The binder covers a largely helical face of a HEPN domain-containing protein from the Burkholderia cepacia complex, where aromatic and aliphatic side chains lie among charged and polar ones. It is a 91-residue minibinder that meets this surface with two helices. All structures and binding effects here are computed, and none is an experimental finding.

Target sequence: MISVSLEFAVNLATQRVLTLISAYEVEYRHFSPRFHVVSMAGGFMAIRDAGRGKKWSKRIEFVDQIFSENKCVVSAAVFSDELQNVWVKTISELFDCLGIDAPPLPDMAYAGHIDAIVDKRNAVAHGRKSASEVAAGSRSPVLKRNWEIVSETIEHIFNTLTDYLDSYQFIAAPARATYEAKQV

Starting binder: MSLKEKMELKYKKVSKELEAASDKLEAELDAALKQMRADMAKGAVKSEAAGKNAITILKELKEILQEYKVKIAKLFADHEKRVKKILSKLN

Predicted structure:
Amino acid sequence: MISVSLEFAVNLATQRVLTLISAYEVEYRHFSPRFHVVSMAGGFMAIRDAGRGKKWSKRIEFVDQIFSENKCVVSAAVFSDELQNVWVKTISELFDCLGIDAPPLPDMAYAGHIDAIVDKRNAVAHGRKSASEVAAGSRSPVLKRNWEIVSETIEHIFNTLTDYLDSYQFIAAPARATYEAKQV
Amino acid sequence: MSLKEKMELKYKKVSKELEAASDKLEAELDAALKQMRADMAKGAVKSEAAGKNAITILKELKEILQEYKVKIAKLFADHEKRVKKILSKLN
Repeated sequence: MISVSLEFAVNLATQRVLTLISAYEVEYRHFSPRFHVVSMAGGFMAIRDAGRGKKWSKRIEFVDQIFSENKCVVSAAVFSDELQNVWVKTISELFDCLGIDAPPLPDMAYAGHIDAIVDKRNAVAHGRKSASEVAAGSRSPVLKRNWEIVSETIEHIFNTLTDYLDSYQFIAAPARATYEAKQV
Repeated sequence: MSLKEKMELKYKKVSKELEAASDKLEAELDAALKQMRADMAKGAVKSEAAGKNAITILKELKEILQEYKVKIAKLFADHEKRVKKILSKLN
């Protein structure tokens, strides 16, 4: 339950960020430099997959697109493989790719707790425990603390990603006024 | 289908999957409680005190699960509301 909630939260919020950015129809030249990791995902693949004799032309097209007036359609699936398993490192790498300077957690002391929670099986949910395991009454307070840590982490990630959208962090500062003026 | 409608369908699907996961865990806790009570009735426990302690712990876990279920549902609902507000500014 706990690790499933975190995985669903990160995946939903990431897909929503990318979907909404795509709806802005941002010109490639207006993206923040870091966001080109995302916006040029197709270009990276085209270079990788280029046949003999096409390698240099694909590289030129890649650079030309970064500076182009073409409107970007951002794929919501860019991070799909990386978000199959969500660790603290996964969240940190996601923020790095988006150009987010905020920490991946609301308190970095949570990192070990989060990764331990992701590893844990819910042994209580699947059956009987030994008498010594049942007598360990501290399990309820530990579980409640872990759920609080995950809840705070989910809230932090949701707020960080929606703040990223609201402050136009995916757009380079000189170009932000263009997209702010298009709002109702 | 509009972007807003696609987003609402995705949110509903995620909400259903979260609820299904919590319902499964609650059913497993109920089954564990039922099994512990049966074991106590036939004397298949180390002691009556150990059996009663196990039941108390399982009941506490159910209460904590319900609290978490409510908190998580609220976080996702609040996120959906904020995302819809951002979307409305694009029109």

Each round mutates the running best, initially the starting binder, and is judged against it.

Is any binding penalty predicted from K10->Q/L25->R? None; the prediction is a bonus. On helix 1, K10 only brushes the target's L12, Q15 and R16, whereas glutamine rests against L12 and hydrogen-bonds to Q15 and R16. A neutral amide plausibly suits the neighbourhood of an arginine better than lysine does. R25 finds no lasting partner, but its share cannot be separated out. Both mutations carry forward.

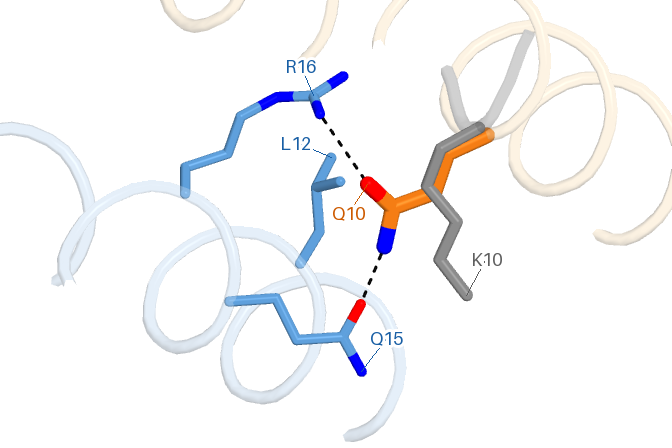
K10->Q beside target L12, Q15 and R16, with the old side chain gray, the new one orange and target residues blue. These views use one predicted model apiece and draw its polar contacts as dashes; the text counts only contacts that most of the models share.

Is modelled complex formation favoured or disfavoured by L18->E/E28->I/H79->Y/E80->G? Disfavoured, so the running best stands. On helix 2, Y79 extends the histidine's contacts to target L12 and T162, but G80 gives up the salt bridge to target R16. On helix 1, E18 adds a hydrogen bond to target S5, while I28 loses one to target H126. The lost polar links may outweigh the gains.

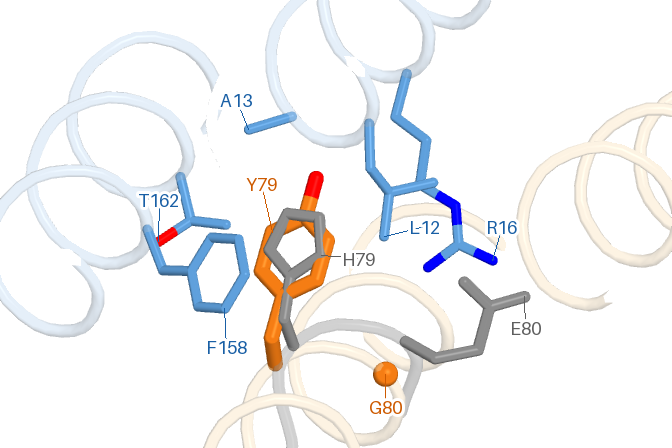
H79->Y and E80->G with target L12, A13, R16, F158 and T162.

What is the likely effect of E17->K/L61->N? Likely a gain in binding, and both mutations are kept. Position 17 lies against target F8 with either charge. On helix 2, L61 leans on target S140, whereas asparagine hydrogen-bonds to the backbone of target S138 and touches L143. An amide suits an exposed loop backbone, which may explain the gain, although the binder also shifts and its E67 loses a salt bridge to target K144.

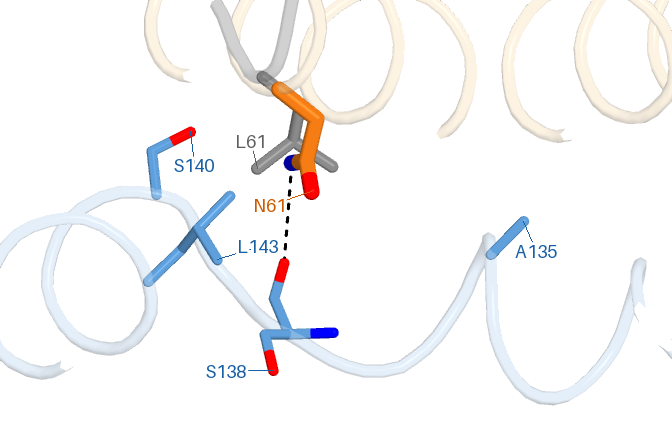
L61->N near target A135, S138, S140 and L143.

Is L18->A/N61->A/F76->E/L90->K predicted to strengthen or weaken binding? To weaken it greatly, and it is dropped. F76, on helix 2, fills a hydrophobic patch formed by target F8, A9, L12 and F158, a poor setting for a charge. In the shifted complex, E76 keeps only L12 of these and pairs with R16. A61 loses the backbone hydrogen bond, A18 loses target S5, and K90 trades target Y24 for a salt bridge to target E25 near repelling lysines. Any of these could contribute.

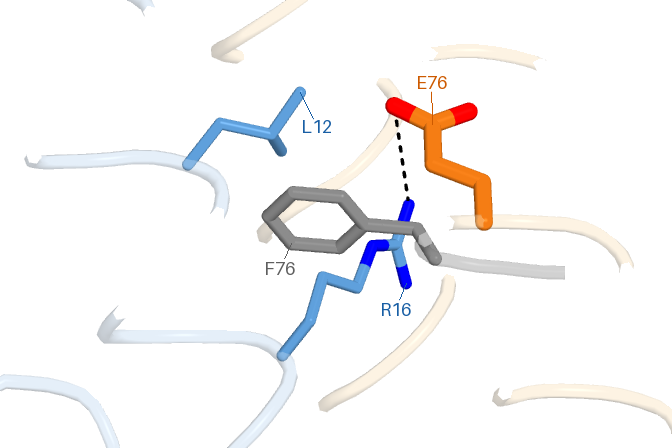
F76->E with target L12 and R16, the old binder overlaid on the new pose.

Does E67->N/L87->M gain or lose predicted affinity? Neither, and the running best stays. E67 by now only grazes target K144, so asparagine has little to forfeit. Late in helix 2, M87 gives up leucine's contact with target L20 as the binder shifts, suggesting that this contact is dispensable.

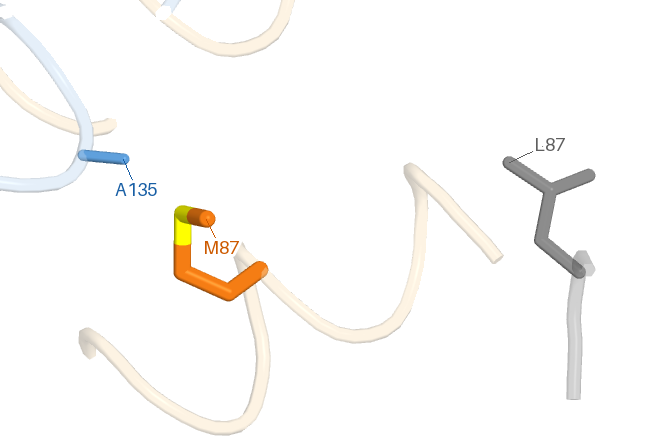
L87->M with target A135, the old binder overlaid on the new pose.

Does E67->D/L87->Q leave the target bound more firmly in the model than the running best does? No, about as firmly, and it is not adopted. Neither new side chain has a stable partner. Even polar glutamine passes in place of the leucine touching target L20, so both positions appear tolerant of these substitutions.

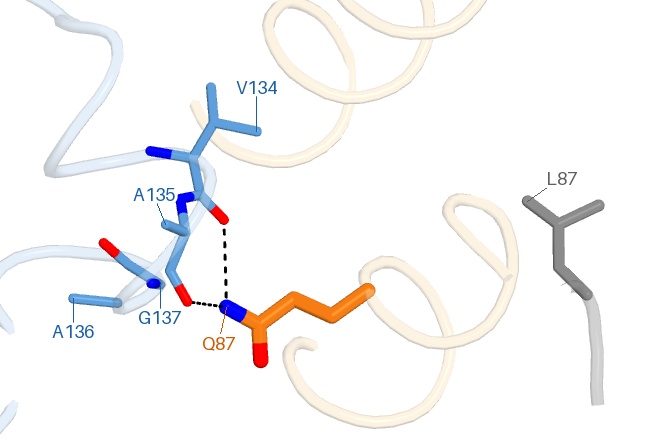
L87->Q with target V134, A135, A136 and G137, the old binder overlaid on the new pose.

Does F76->Y/E80->I carry a predicted binding penalty? Yes, and it is set aside. The binder moves, taking Y76 from the hydrophobic patch to target S140 and K144, where it hydrogen-bonds to the K144 backbone. I80 cannot form the salt bridge to target R16. The patch may accommodate a hydroxyl poorly, but the missing acid is an equally plausible cause.

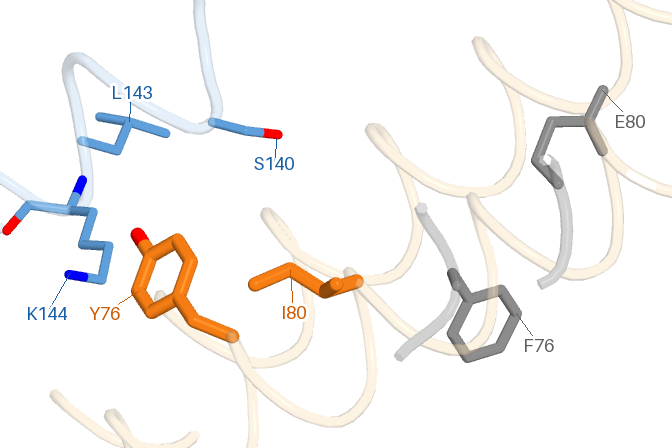
F76->Y and E80->I with target S140, L143 and K144, the old binder overlaid on the new pose.

Does the model favour or disfavour complex formation with Y11->T/L29->F? Neither, so nothing carries forward. Both original helix 1 residues make only glancing contact. T11 loses its touch on target R16, while F29 reaches target I2, L143 and W147 in a shifted arrangement. The added hydrophobic contact brings no net benefit.

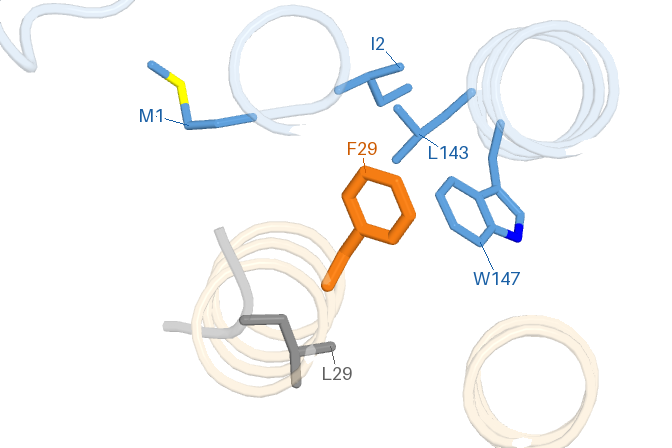
L29->F with target M1, I2, L143 and W147, the old binder overlaid on the new pose.

What is Y68->S/H79->F likely to do? Likely no real change in binding, and the running best holds. S68 still touches target W147, as the tyrosine does. F79 keeps target A13 and F158 and adds L12, R16 and T162. A nonpolar ring seems to fit here, though any benefit could be masked by shrinking residue 68.

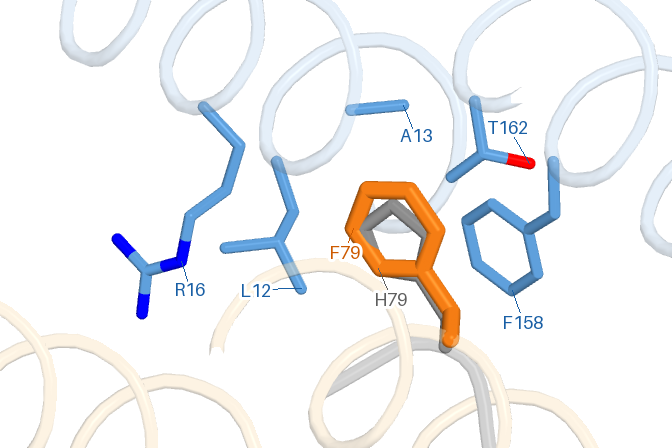
H79->F among target L12, A13, R16, F158 and T162.

Is M7->L/L65->N/E80->D/K84->M expected to strengthen or weaken binding? To strengthen it, and all four mutations join the running best. Early in helix 1, L7 retains methionine's contacts with target R16, including a backbone hydrogen bond, and adds T19 and L20. N65 replaces a faint touch on target M1 with a hydrogen bond to W147. D80 preserves the R16 salt bridge, and M84, previously a lysine without a partner, just grazes that arginine. Closer packing and the new hydrogen bond are plausible contributors, though neither is isolated.

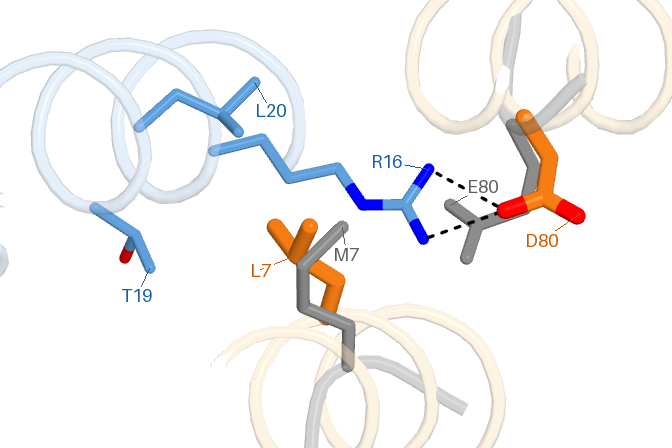
M7->L and E80->D with target R16, T19 and L20.

Does I57->L/F76->M gain or lose computed affinity? Neither, and it is not retained. L57 goes beyond isoleucine's light touch on the target's loop to meet E133, A136 and R139. M76 holds target L12 and F158 but releases F8, A9 and I154. A flexible hydrophobic side chain seems acceptable in the patch, unless L57 is compensating.

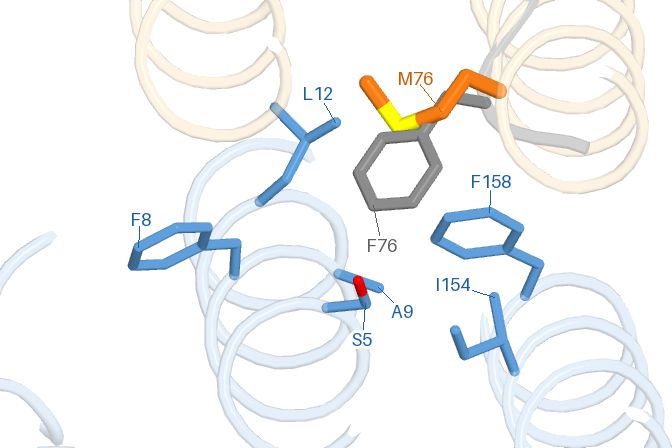
F76->M with target S5, F8, A9, L12, I154 and F158.

Is the target predicted to be held more firmly with Y11->I/D80->E? No, just as firmly, leaving the running best in place. I11 settles against target L12, which tyrosine only skims. E80 pairs with target R16 as aspartate does, suggesting that charge matters more than length here.

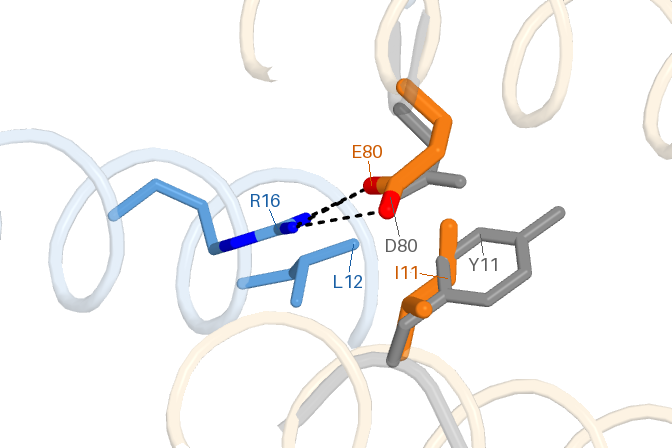
Y11->I and D80->E beside target L12 and R16.

Is there a modelled binding penalty from V83->N/I86->L? None, and no bonus either, so the running best is unchanged. N83 adds a hydrogen bond to target R16, which valine merely touches, and reaches L20. L86 keeps target L165 and D166 but loses T162, as the binder's R82 loses its hydrogen bond to that threonine. Gains and losses may cancel.

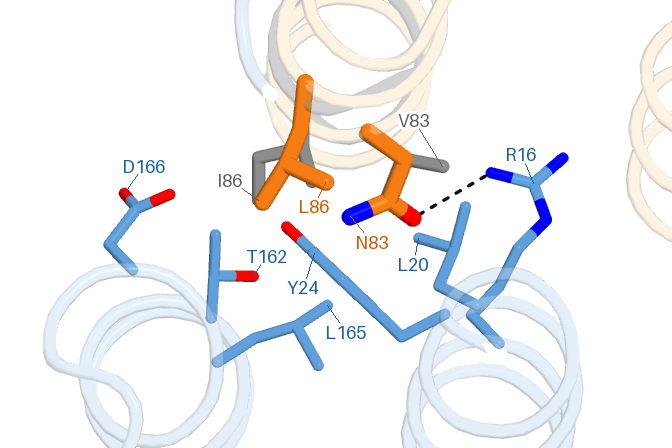
V83->N and I86->L with target R16, L20, Y24, T162, L165 and D166.

Is predicted complex formation favoured or disfavoured by V14->L/A21->V? Strongly disfavoured, and the pair is discarded. On helix 1, V14 sits against target L12, and A21 lies just within reach of target M1, V4 and F8. Both replacements are larger and may crowd this face, but the model cannot place the variant reliably, so no contacts confirm that reading.

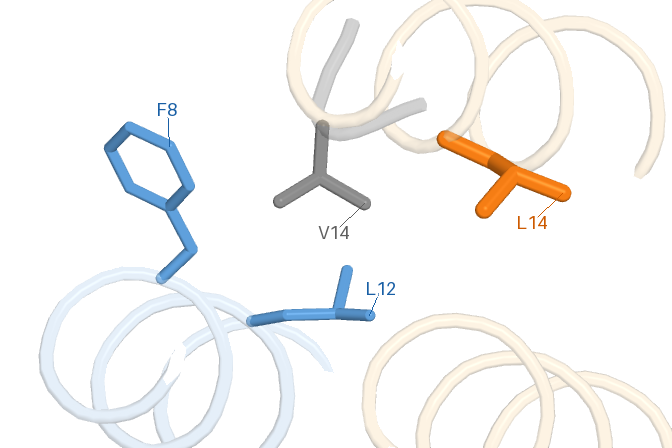
V14->L with target F8 and L12, the variant overlaid on the earlier design's pose.

What effect is likely from K17->E/I64->P/K69->M/L75->M? Likely a large loss in binding, so the running best stands. P64 abandons isoleucine's contacts with target S140, L143 and K144. Proline lacks a backbone NH and may distort helix 2, making it a natural suspect. However, E17 also loses target F8, M69 loses target M1, and the binder shifts. M75 keeps leucine's partners, target S151, I154 and E155.

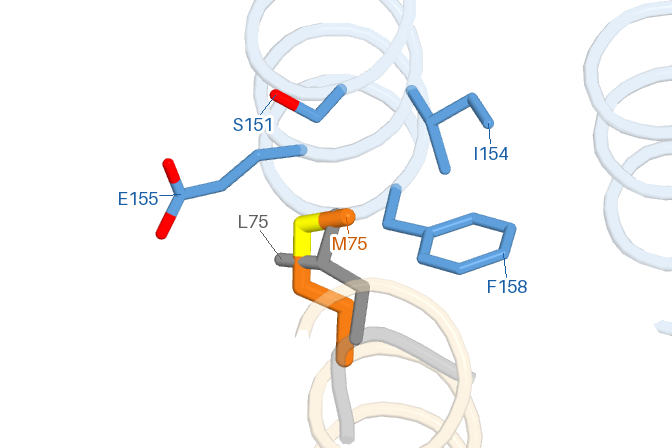
L75->M with target S151, I154, E155 and F158.

Is E60->M/D80->N predicted to strengthen or weaken binding? To weaken it sharply, and it is not kept. Methionine cannot reproduce E60's hydrogen bond to target S140, and asparagine lacks the charge that pairs D80 with target R16. Losing polar anchors at separate sites is a reasonable explanation, but the variant has no dependable placement to check it against.

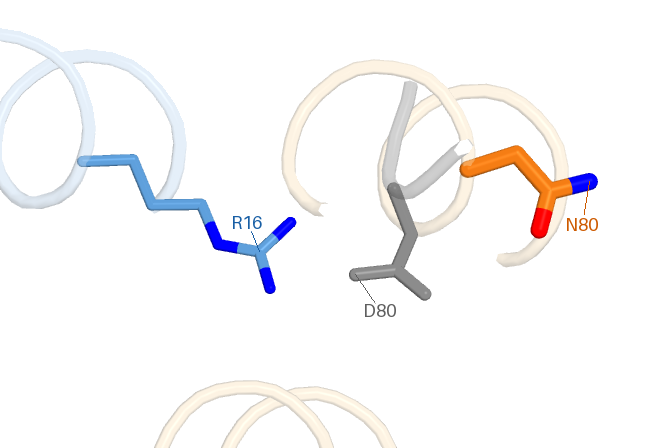
D80->N beside target R16, the variant overlaid on the earlier design's pose.

Does E28->M/E67->R gain or lose predicted affinity? It loses a great deal and is dropped. Neither position has a lasting target contact before or after, yet the binder docks differently. The contacts do not explain this result.

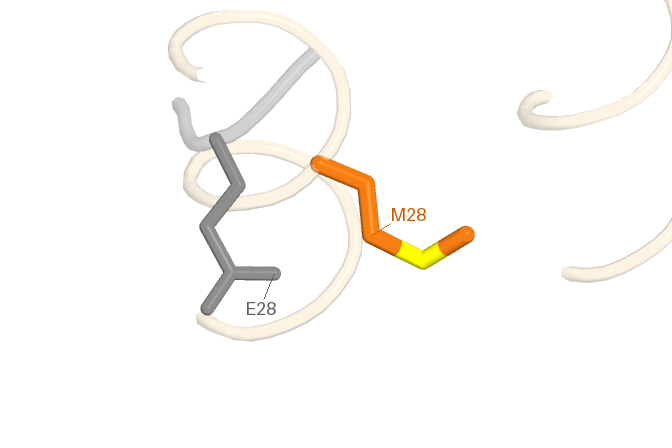
E28->M, with the old binder overlaid on the new pose and no target residue close enough to draw.

The best design overall combines K10->Q/L25->R, E17->K/L61->N and M7->L/L65->N/E80->D/K84->M. It is predicted to bind far better than the start, with a confidently modelled interface.

Final binder: MSLKEKLELQYKKVSKKLEAASDKREAELDAALKQMRADMAKGAVKSEAAGKNAITILKENKEINQEYKVKIAKLFADHDKRVMKILSKLN

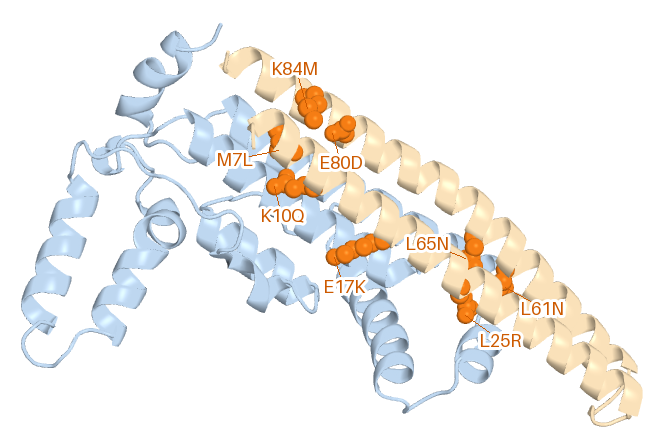
The whole final complex, with the target pale blue, the binder pale orange and side chains that differ from the start as orange spheres.

The predictions favour a hydrophobic centre held by polar anchors, though mutations tested in groups leave individual credit uncertain. Binder position 76 suits phenylalanine, or perhaps methionine, against target L12 and F158. Position 79 suits a ring, while 7, 18, 64, 75 and 86 supply aliphatic contacts. Around target R16, the preference is for an acid at binder position 80 and glutamine at 10; every variant lacking that acid fares worse, always alongside other changes. Binder E60, N61 and N65 provide hydrogen bonds to target S140, the S138 backbone and W147, and binder R82 pairs with target D163 and D166.

Binder positions 11 and 87 appear forgiving. The predictions argue against enlarging 14 and 21 together, putting glutamate or tyrosine at 76, introducing proline at 64, or removing the acids at 28 and 67 in favour of methionine and arginine. Extra contacts alone do not reliably improve predicted binding to this surface.